The target is a bacterial protein annotated as a selenocysteine-containing oxidoreductase, and the sequence used here may be just one domain of it.

Target sequence: MERRLFFLINMAQRKMFRYVDSACEAELGFSVTQVAALLFIARHEGGLQKDLGAALALNKPAVTGLCGRMEQNGLIERRPCEQDGRASRLYLTPQGKAVLPRVMPLLTRMNASLAADFSDEELDVVVRFLNKVMDNFA

Its binding site is mostly helical, with a hydrophobic surface bordered by charged side chains and a short loop. The starting point was a 79-residue minibinder with three helices, the first of which lay along that surface.

Starting binder: GDDDDDDDDEEEFSELSDDIILFVLVRQLFALAEMGSSESGSPEARSQARSQFRRALRTIRRQFGDEPYRAVARAFRRQ

This is the structural model for those sequences.
């Protein structure tokens, strides 16, 4: 019975990327990127749009488009920065804040499903293995 | 007294929120790394992608600490 570790790691990573985005869309109606932005803004209300872009590795057109879509959907509000009128600060609307309680059950379920059927000791082994993969091939 | 300890629930929510933000960020880092080496892109697009990648790594360190930063940096290191 061959373990085929390279293949399994590659396929698991691709599956997780698809699963997370699909779950966010199915449960919340938003992309995983919009969910991440909402969570970031919730913890950094009044923060600059450029800082959201940096946090999500988005260039200026991409973060501007993302914020525009979220504002069009009523989730956030952009206000001019008093120190630099060309910059925008980001705030959650009441509708955006109302989405946050729906996010927690999804995140909890996704985390629980990854750990399901494994003991803490078995998960510690998995963590050591994944860290070895990231450090490997010296 | 025995008060309900809401700190544990808030810390777990913060960690799960961090994991989703990091998931999106790492997904973007894979795309940026590919663009930074793509022969089909312009030299300017490759340079911009590499610059964006480096900025994202510094942001990870600032916002999430050294451990996630080192894990991401190691995952993208050649050899």
């Amino acid at each position: 019975m061959e373990r085929r570790l390279f293949f399994l790691i590659n396929m698991a990573q691709r599956k997780m990327f698809r699963y997370v985005d699909s779950a966010c869309e199915a449960e919340l109606g938003f992309s995983v990127t919009q969910v991440a932005a909402l969570l970031f803004i919730a913890r950094h209300e009044g923060g600059l749009q450029k800082d959201l872009g940096a946090a999500l590795a988005l260039n200026k057109p991409a973060v501007t488009g993302l914020c525009g879509r979220m504002e069009q959907n009523g989730l956030i509000e952009r206000r001019p920065c008093e120190q630099d009128g060309r910059a925008s600060r980001l705030y959650l609307t009441p509708q955006g804040k109302a989405v946050l309680p729906r996010v927690m059950p999804l995140l909890t379920r996704m985390n629980a499903s990854l750990a399901a059927d494994f003991s803490d000791e078995e998960l510690d082994v998995v963590v050591r293995f994944l860290n070895k993969v990231m450090d490997n091939f010296a | 007294g025995d008060d309900d300890d809401d700190d544990d629930d808030e810390e777990e929510f913060s960690e799960l929120s961090d994991d989703i933000i990091l998931f999106v960020l790492v997904r973007q880092l894979f795309a940026l790394a590919e663009m930074g080496s793509s022969e089909s892109g312009s030299p300017e697009a490759r340079s911009q992608a590499r610059s964006q990648f480096r900025r994202a790594l510094r942001t990870i360190r600032r916002q999430f600490g050294d451990e996630p930063y080192r894990a991401v940096a190691r995952a993208f290191r050649r050899q």

All structures and binding effects described here are predictions, and none was measured.

## Candidate 1: Phe23Ala

With Phe23Ala applied, contact with the target was predicted to weaken. In the binder's first helix, Phe23 had nestled among the target's Met16, Phe17, Val20 and Val32, whereas alanine only grazed Phe17. New contacts elsewhere apparently could not make up for emptying this hydrophobic patch, and phenylalanine stayed.

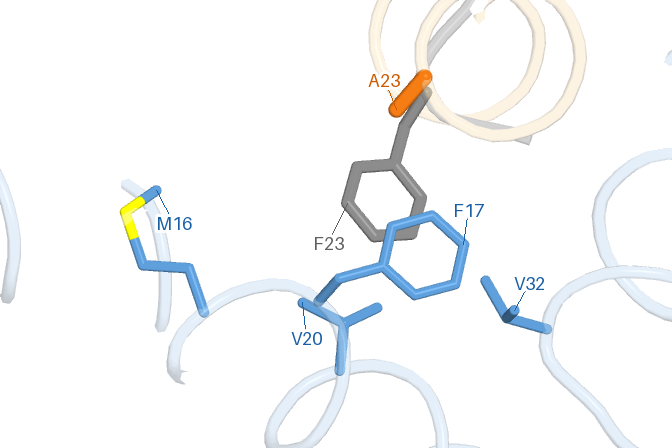
Phe23Ala beside the target's Met16, Phe17, Val20 and Val32, with the old side chain in gray, the new one in orange and target residues in blue. Here and below, any dashes link polar atoms that lie close in one sampled model; the text counts only contacts that most of the models share.

## Candidate 2: Leu32Arg

With Leu32Arg, the modelled binder gripped the target far worse. The first-helix leucine had only brushed the target's Ala57, yet the arginine variant could not be placed with confidence. So light a contact does not explain the loss, though a long, charged side chain may have disturbed the binder's own packing. Leucine was retained.

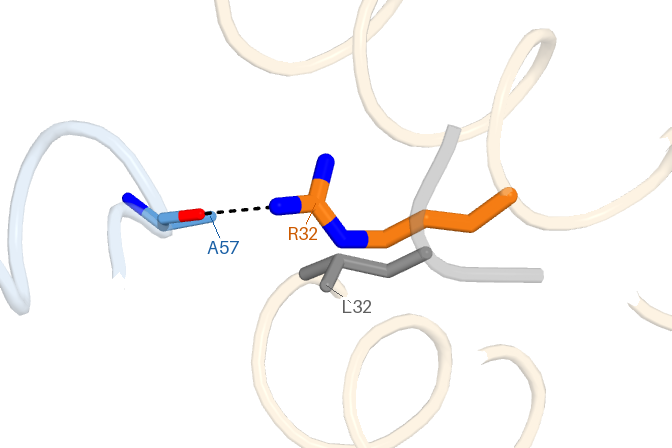
Leu32Arg near the target's Ala57.

## Candidate 3: Gln28Val

The computed verdict on Gln28Val was greatly reduced binding. Glutamine had reached from the first helix to Leu58 in the target's loop, and with valine no reliable binding arrangement emerged. Valine is shorter, nonpolar and less comfortable in a helix, any of which might have mattered. The replacement was dropped.

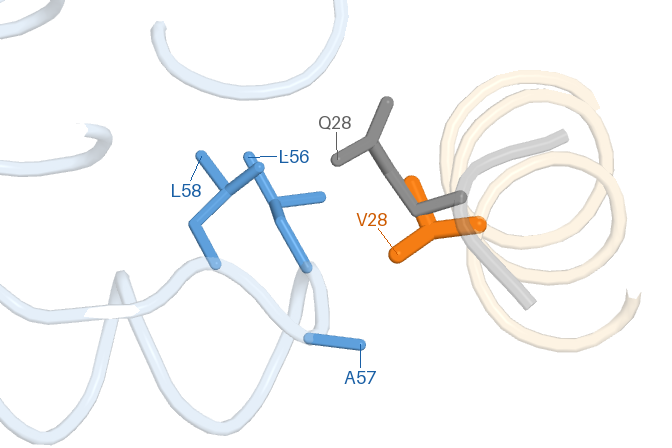
Gln28Val with the target's Leu56, Ala57 and Leu58.

## Candidate 4: Leu25Ala

The Leu25Ala replacement boosted predicted affinity. This first-helix leucine had rested against the target's Leu56 and Ala57, and alanine kept only Leu56. However, the binder's Val24 now reached Leu56 too, and its Leu29 met Ala57, suggesting that a smaller side chain let the helix settle more snugly. This became the working design.

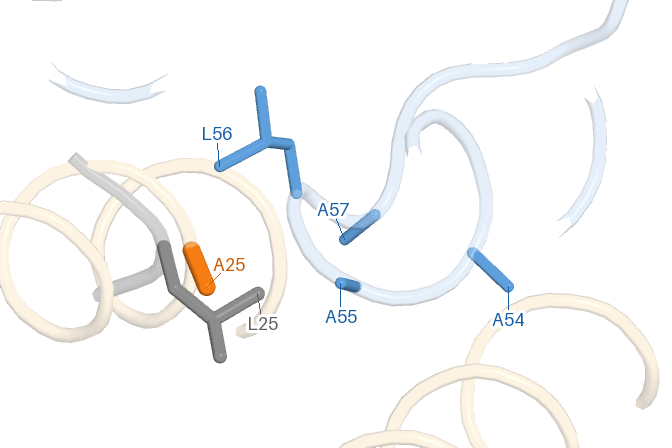
Leu25Ala beside the target's Ala54, Ala55, Leu56 and Ala57.

## Candidate 5: Arg27His

For Arg27His, expected affinity was essentially unaltered. Both side chains leaned from the first helix onto the target's Phe17, and the binder's Arg55 picked up a contact with the target's Ala54. Arginine and histidine each offer a flat group to an aromatic ring, which may explain the tie. The working design kept arginine.

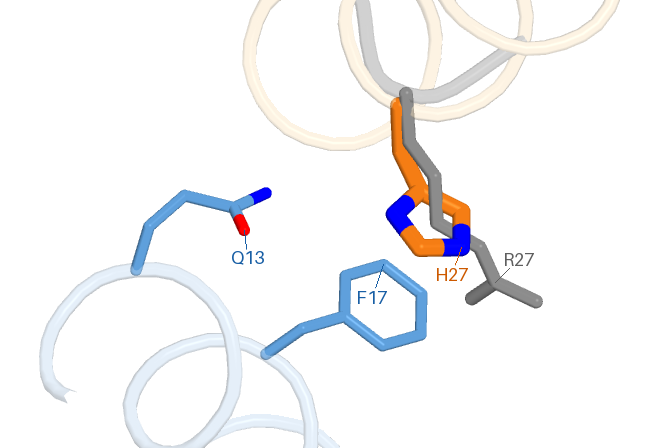
Arg27His with the target's Gln13 and Phe17.

## Candidate 6: Ala75Gly

The Ala75Gly variant's affinity was estimated to be close to that of the working design. Neither residue at this third-helix position made lasting contact with the target. Nearby, the binder's Arg74 lost a hydrogen bond to the target's Asn131 but settled against Asp135, while the binder's Gln79 met the target's Ala138. These shifts brought no evident gain, and alanine stayed.

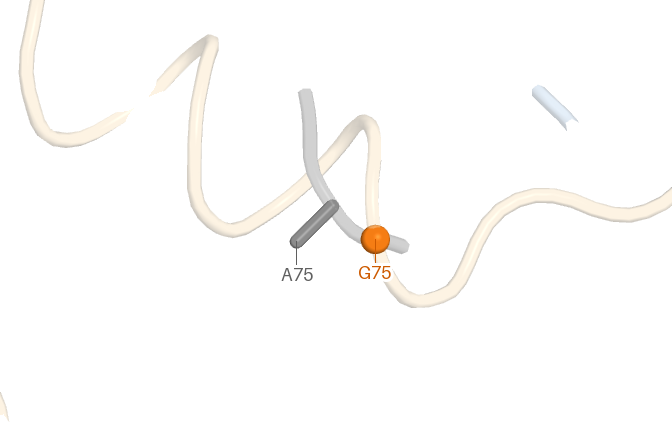
Ala75Gly, with no target residue close enough to be drawn.

## Candidate 7: Ala25Gly

Under Ala25Gly, the hold on the target was expected to loosen. Alanine's methyl group had pressed against the target's Leu56, while glycine only skimmed Ala55, Leu56 and Ala57. Glycine also tends to destabilize helices. Having outdone both leucine and glycine, alanine seemed the best-fitting size of the three, and it remained.

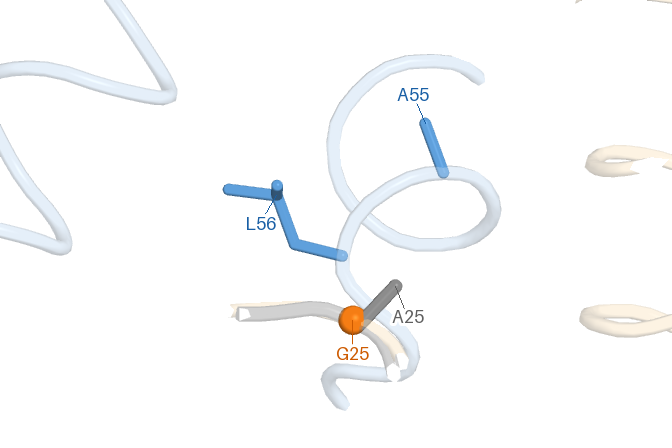
Ala25Gly beside the target's Ala55 and Leu56.

## Candidate 8: Arg78Val

Carrying Arg78Val, the binder was predicted to hold the target about as well as before. Arginine, in the binder's tail, had made glancing contact with the target's Ala138, and valine made no persistent contact. That position probably contributed little, and the replacement was not adopted.

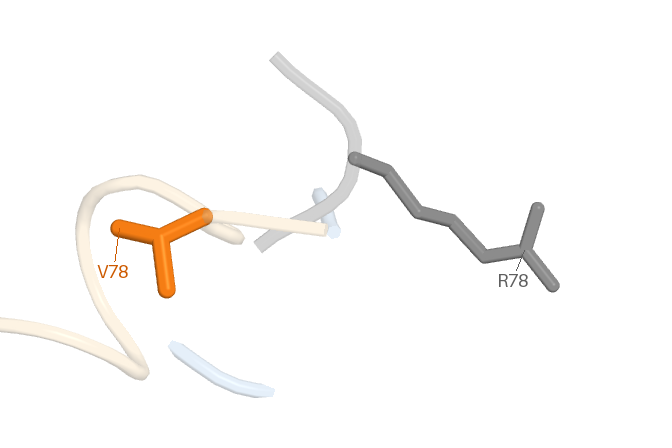
Arg78Val, with the old binder laid onto the new pose and no target residue near enough to draw.

## Candidate 9: Ile20Val/Ala56Gln

The prediction for Ile20Val/Ala56Gln was reduced binding. In the first helix, valine kept isoleucine's contacts with the target's Ala36, Leu39 and Leu107, and in the second, glutamine still met the target's Ala57. The binder's Leu29 lost Ala57, although its Arg27 and Phe30 gained contacts. Looser filling at position 20 or crowding at 56 could be responsible, but the two cannot be separated. Neither was kept.

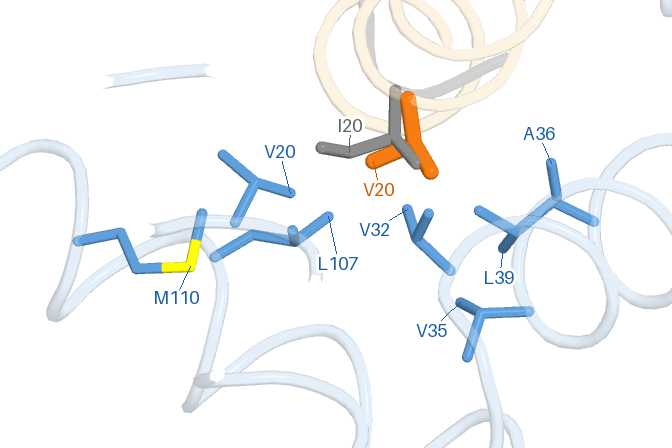
Ile20Val among the target's Val20, Val32, Val35, Ala36, Leu39, Leu107 and Met110.

## Candidate 10: Asp18Ala/Ile20Leu

The Asp18Ala/Ile20Leu pair left computed affinity about where it was. Alanine removed the first helix's salt bridge to the target's Arg43. Leucine kept the target's Leu39 and Leu107 but traded Ala36 for Val32 and Val35, and a few contacts formed elsewhere. Better packing may have offset the lost bridge, or both changes may have mattered little. The working design stood.

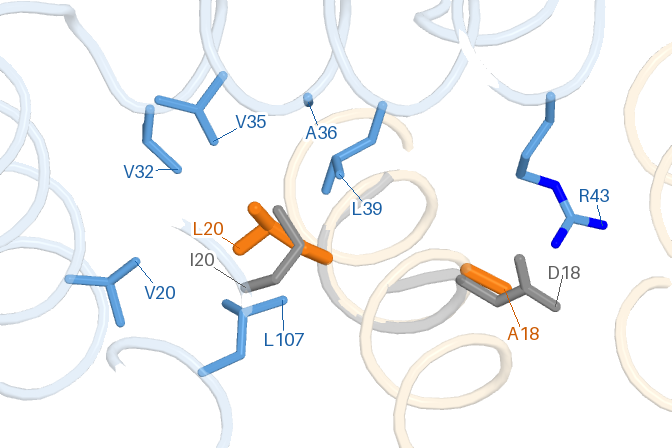
Asp18Ala and Ile20Leu with the target's Val32, Val35, Ala36, Leu39, Arg43 and Leu107.

## Candidate 11: Phe13Arg/Ala56Phe

For Phe13Arg/Ala56Phe, modelled affinity was compromised. In the first helix, Phe13 had touched the target's Leu39, and arginine lay against Met104 instead. In the second, phenylalanine added the target's Ala54 and Leu58 to the existing Ala57 contact. Either a charge beside nonpolar residues or extra bulk against the loop might have been costly, and both replacements were discarded.

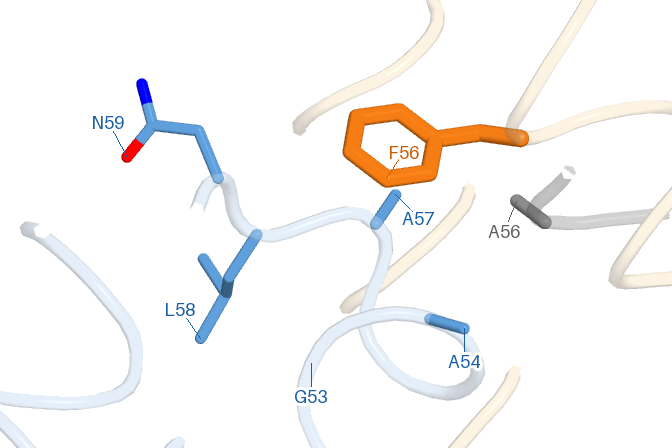
Ala56Phe near the target's Gly53, Ala54, Ala57, Leu58 and Asn59.

## Candidate 12: Gln63Glu

The Gln63Glu variant was estimated to bind more tightly than the working design. This second-helix glutamine had touched the target's Phe40 and hydrogen-bonded to His44. Glutamate preserved both interactions and also nestled against His44. Its negative charge plausibly suited a patch that includes the target's Arg43, and it was carried forward.

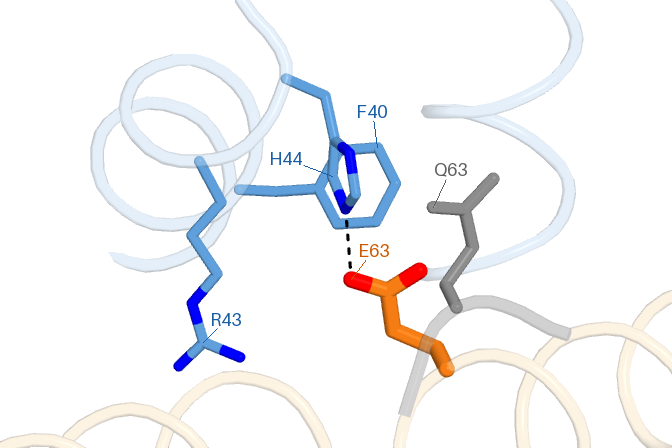
Gln63Glu with the target's Phe40, Arg43 and His44.

## Candidate 13: Phe13Ile

With Phe13Ile in place, binding was predicted to persist largely unchanged. Phenylalanine, which in the current model lay against the target's Met104, gave way to an isoleucine that did the same. An aromatic ring thus seemed unnecessary here, but without a gain, phenylalanine stayed.

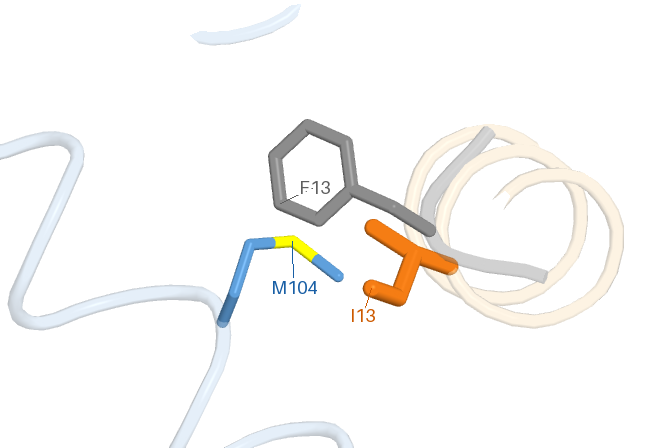
Phe13Ile beside the target's Met104.

## Candidate 14: Leu32Phe

Given Leu32Phe, the binder's computed grip was worse. Both residues rested against the target's Ala57, so the contacts offer no explanation. Since arginine had also fared poorly, the position may need leucine's size and shape as well as its hydrophobicity. The working design was unchanged.

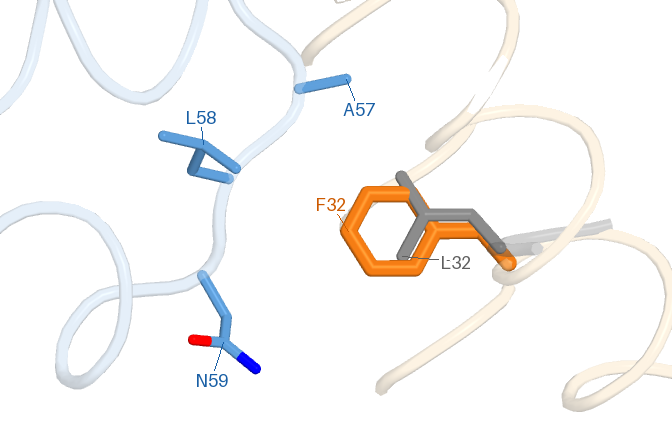
Leu32Phe near the target's Ala57, Leu58 and Asn59.

## Candidate 15: Ile20Leu/Thr59Met

The modelled verdict on Ile20Leu/Thr59Met was improved binding. Leucine again exchanged the target's Ala36 for Val32 and Val35. In the second helix, the longer methionine kept threonine's contacts with the target's Ala54 and Ala55 and extended to Asp51. The binder's Glu63 also formed a salt bridge with the target's Arg43, while the binder's Leu16 lost the target's Met104. Neither replacement was tried alone, so the credit belongs to the pair, and both entered the working design.

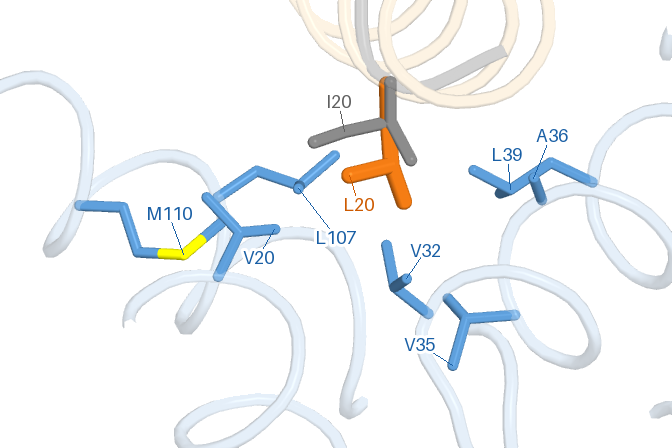
Ile20Leu among the target's Val20, Val32, Val35, Ala36, Leu39, Leu107 and Met110.

## Candidate 16: Ala75Gly/Arg77Gly

Ala75Gly/Arg77Gly had little effect on predicted affinity. The binder's position 75 again stayed clear of the target, and glycine at 77 gave up the tail's faint contacts with the target's Phe137 and Ala138. Farther away, the binder's Gln28 gained the target's Leu56. Both replaced side chains appeared dispensable, but the glycines offered no advantage and were left out.

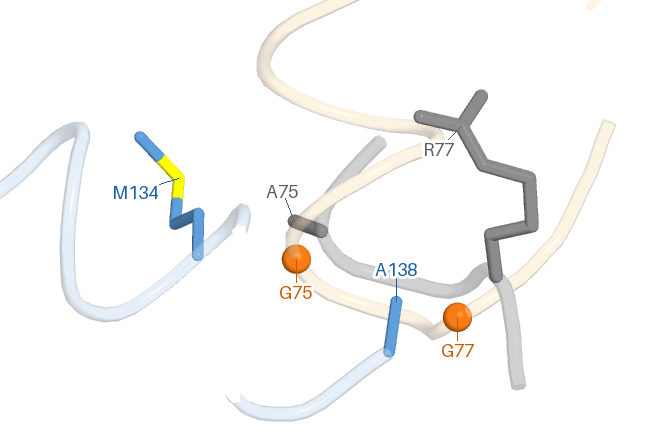
Ala75Gly and Arg77Gly near the target's Met134 and Ala138.

## Candidate 17: Val24Tyr/Arg77Glu

For Val24Tyr/Arg77Glu, expected affinity fell. The first-helix valine had fitted among the target's Val32, Thr33, Ala36 and Leu56, and tyrosine swapped Ala36 for Leu58. The binder's Leu20 and Ile21 lost the target's Val32 and Ala36, respectively, though the binder's Glu63 and Phe64 gained contacts with Arg43. In the tail, glutamate only grazed the target's Ala138. The large ring may have wedged the helix outward, but the charge reversal cannot be ruled out. Neither replacement was retained.

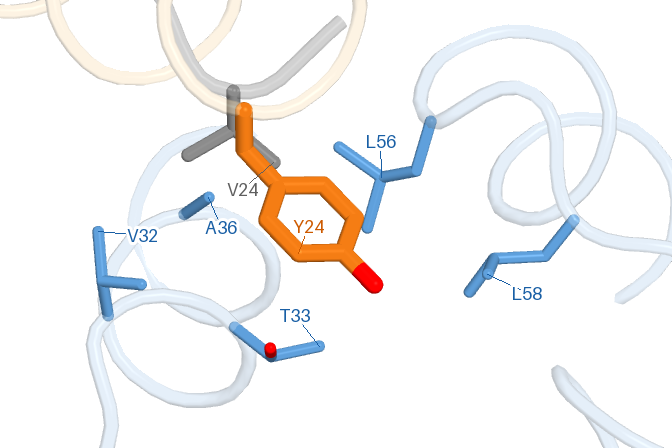
Val24Tyr among the target's Val32, Thr33, Ala36, Leu56 and Leu58.

## Candidate 18: Ser17Lys

The estimated affinity of Ser17Lys was similar to that of the working design. Serine in the first helix had touched the target's Leu39, and lysine's long carbon chain reached Met104 as well. The extra contact brought no clear benefit, perhaps because it came with a charge near nonpolar residues. Serine stayed.

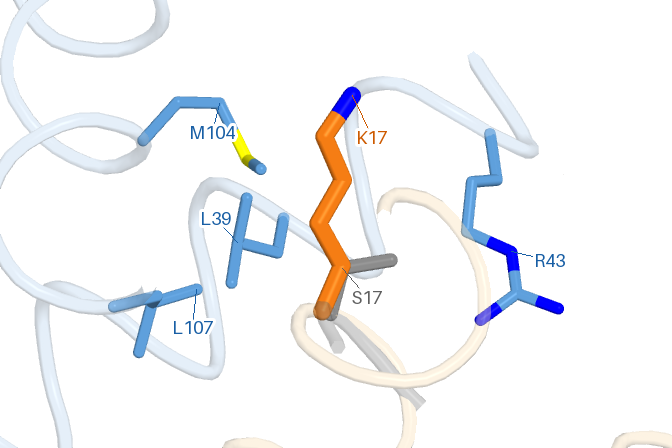
Ser17Lys with the target's Leu39, Arg43, Met104 and Leu107.

## What the target asks of a binder

The best design was candidate 15, which carried Ile20Leu/Leu25Ala/Thr59Met/Gln63Glu. It was predicted to bind far better than the starting binder, with a confidently modelled interface.

Final binder: GDDDDDDDDEEEFSELSDDLILFVAVRQLFALAEMGSSESGSPEARSQARSQFRRALRMIRREFGDEPYRAVARAFRRQ

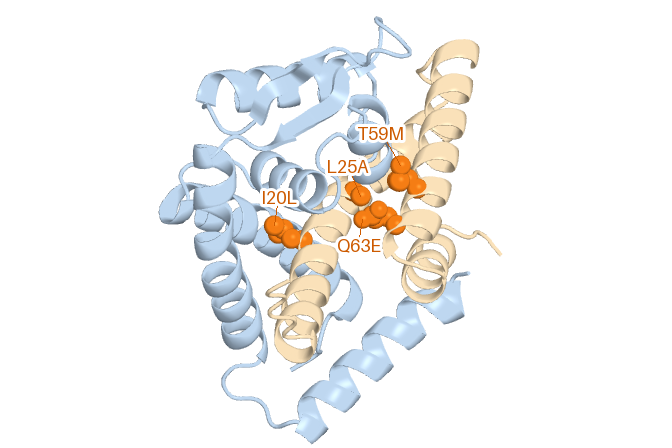
The final complex, with the target in pale blue, the binder in pale orange and side chains that differ from the start as orange spheres.

The predictions favor a first helix whose nonpolar side chains closely match the target's surface. On the binder, that means a large ring at 23 for the patch around the target's Phe17, aliphatic residues at 20, 21 and 24 for the surface from the target's Val32 to Phe40, and a small alanine at 25 against the target's Leu56. Beside the target's loop, the binder's Gln28 and Leu32 are best preserved.

On the second helix, the models favor glutamate at 63, facing the target's Arg43 and His44, and methionine at 59, at least together with leucine at 20. Salt bridges line the rim, joining the binder's Asp18, Arg62 and Arg74 to the target's Arg43, Asp51 and Asp135, respectively, though none was tested alone. Binder positions 13, 17, 27, 75, 77 and 78 each tolerated some change.

The predictions argue against alanine at binder position 23, leucine or glycine at 25, valine at 28, and arginine or phenylalanine at 32. Larger side chains at 24 and 56 also look risky, although they were tried only alongside other replacements.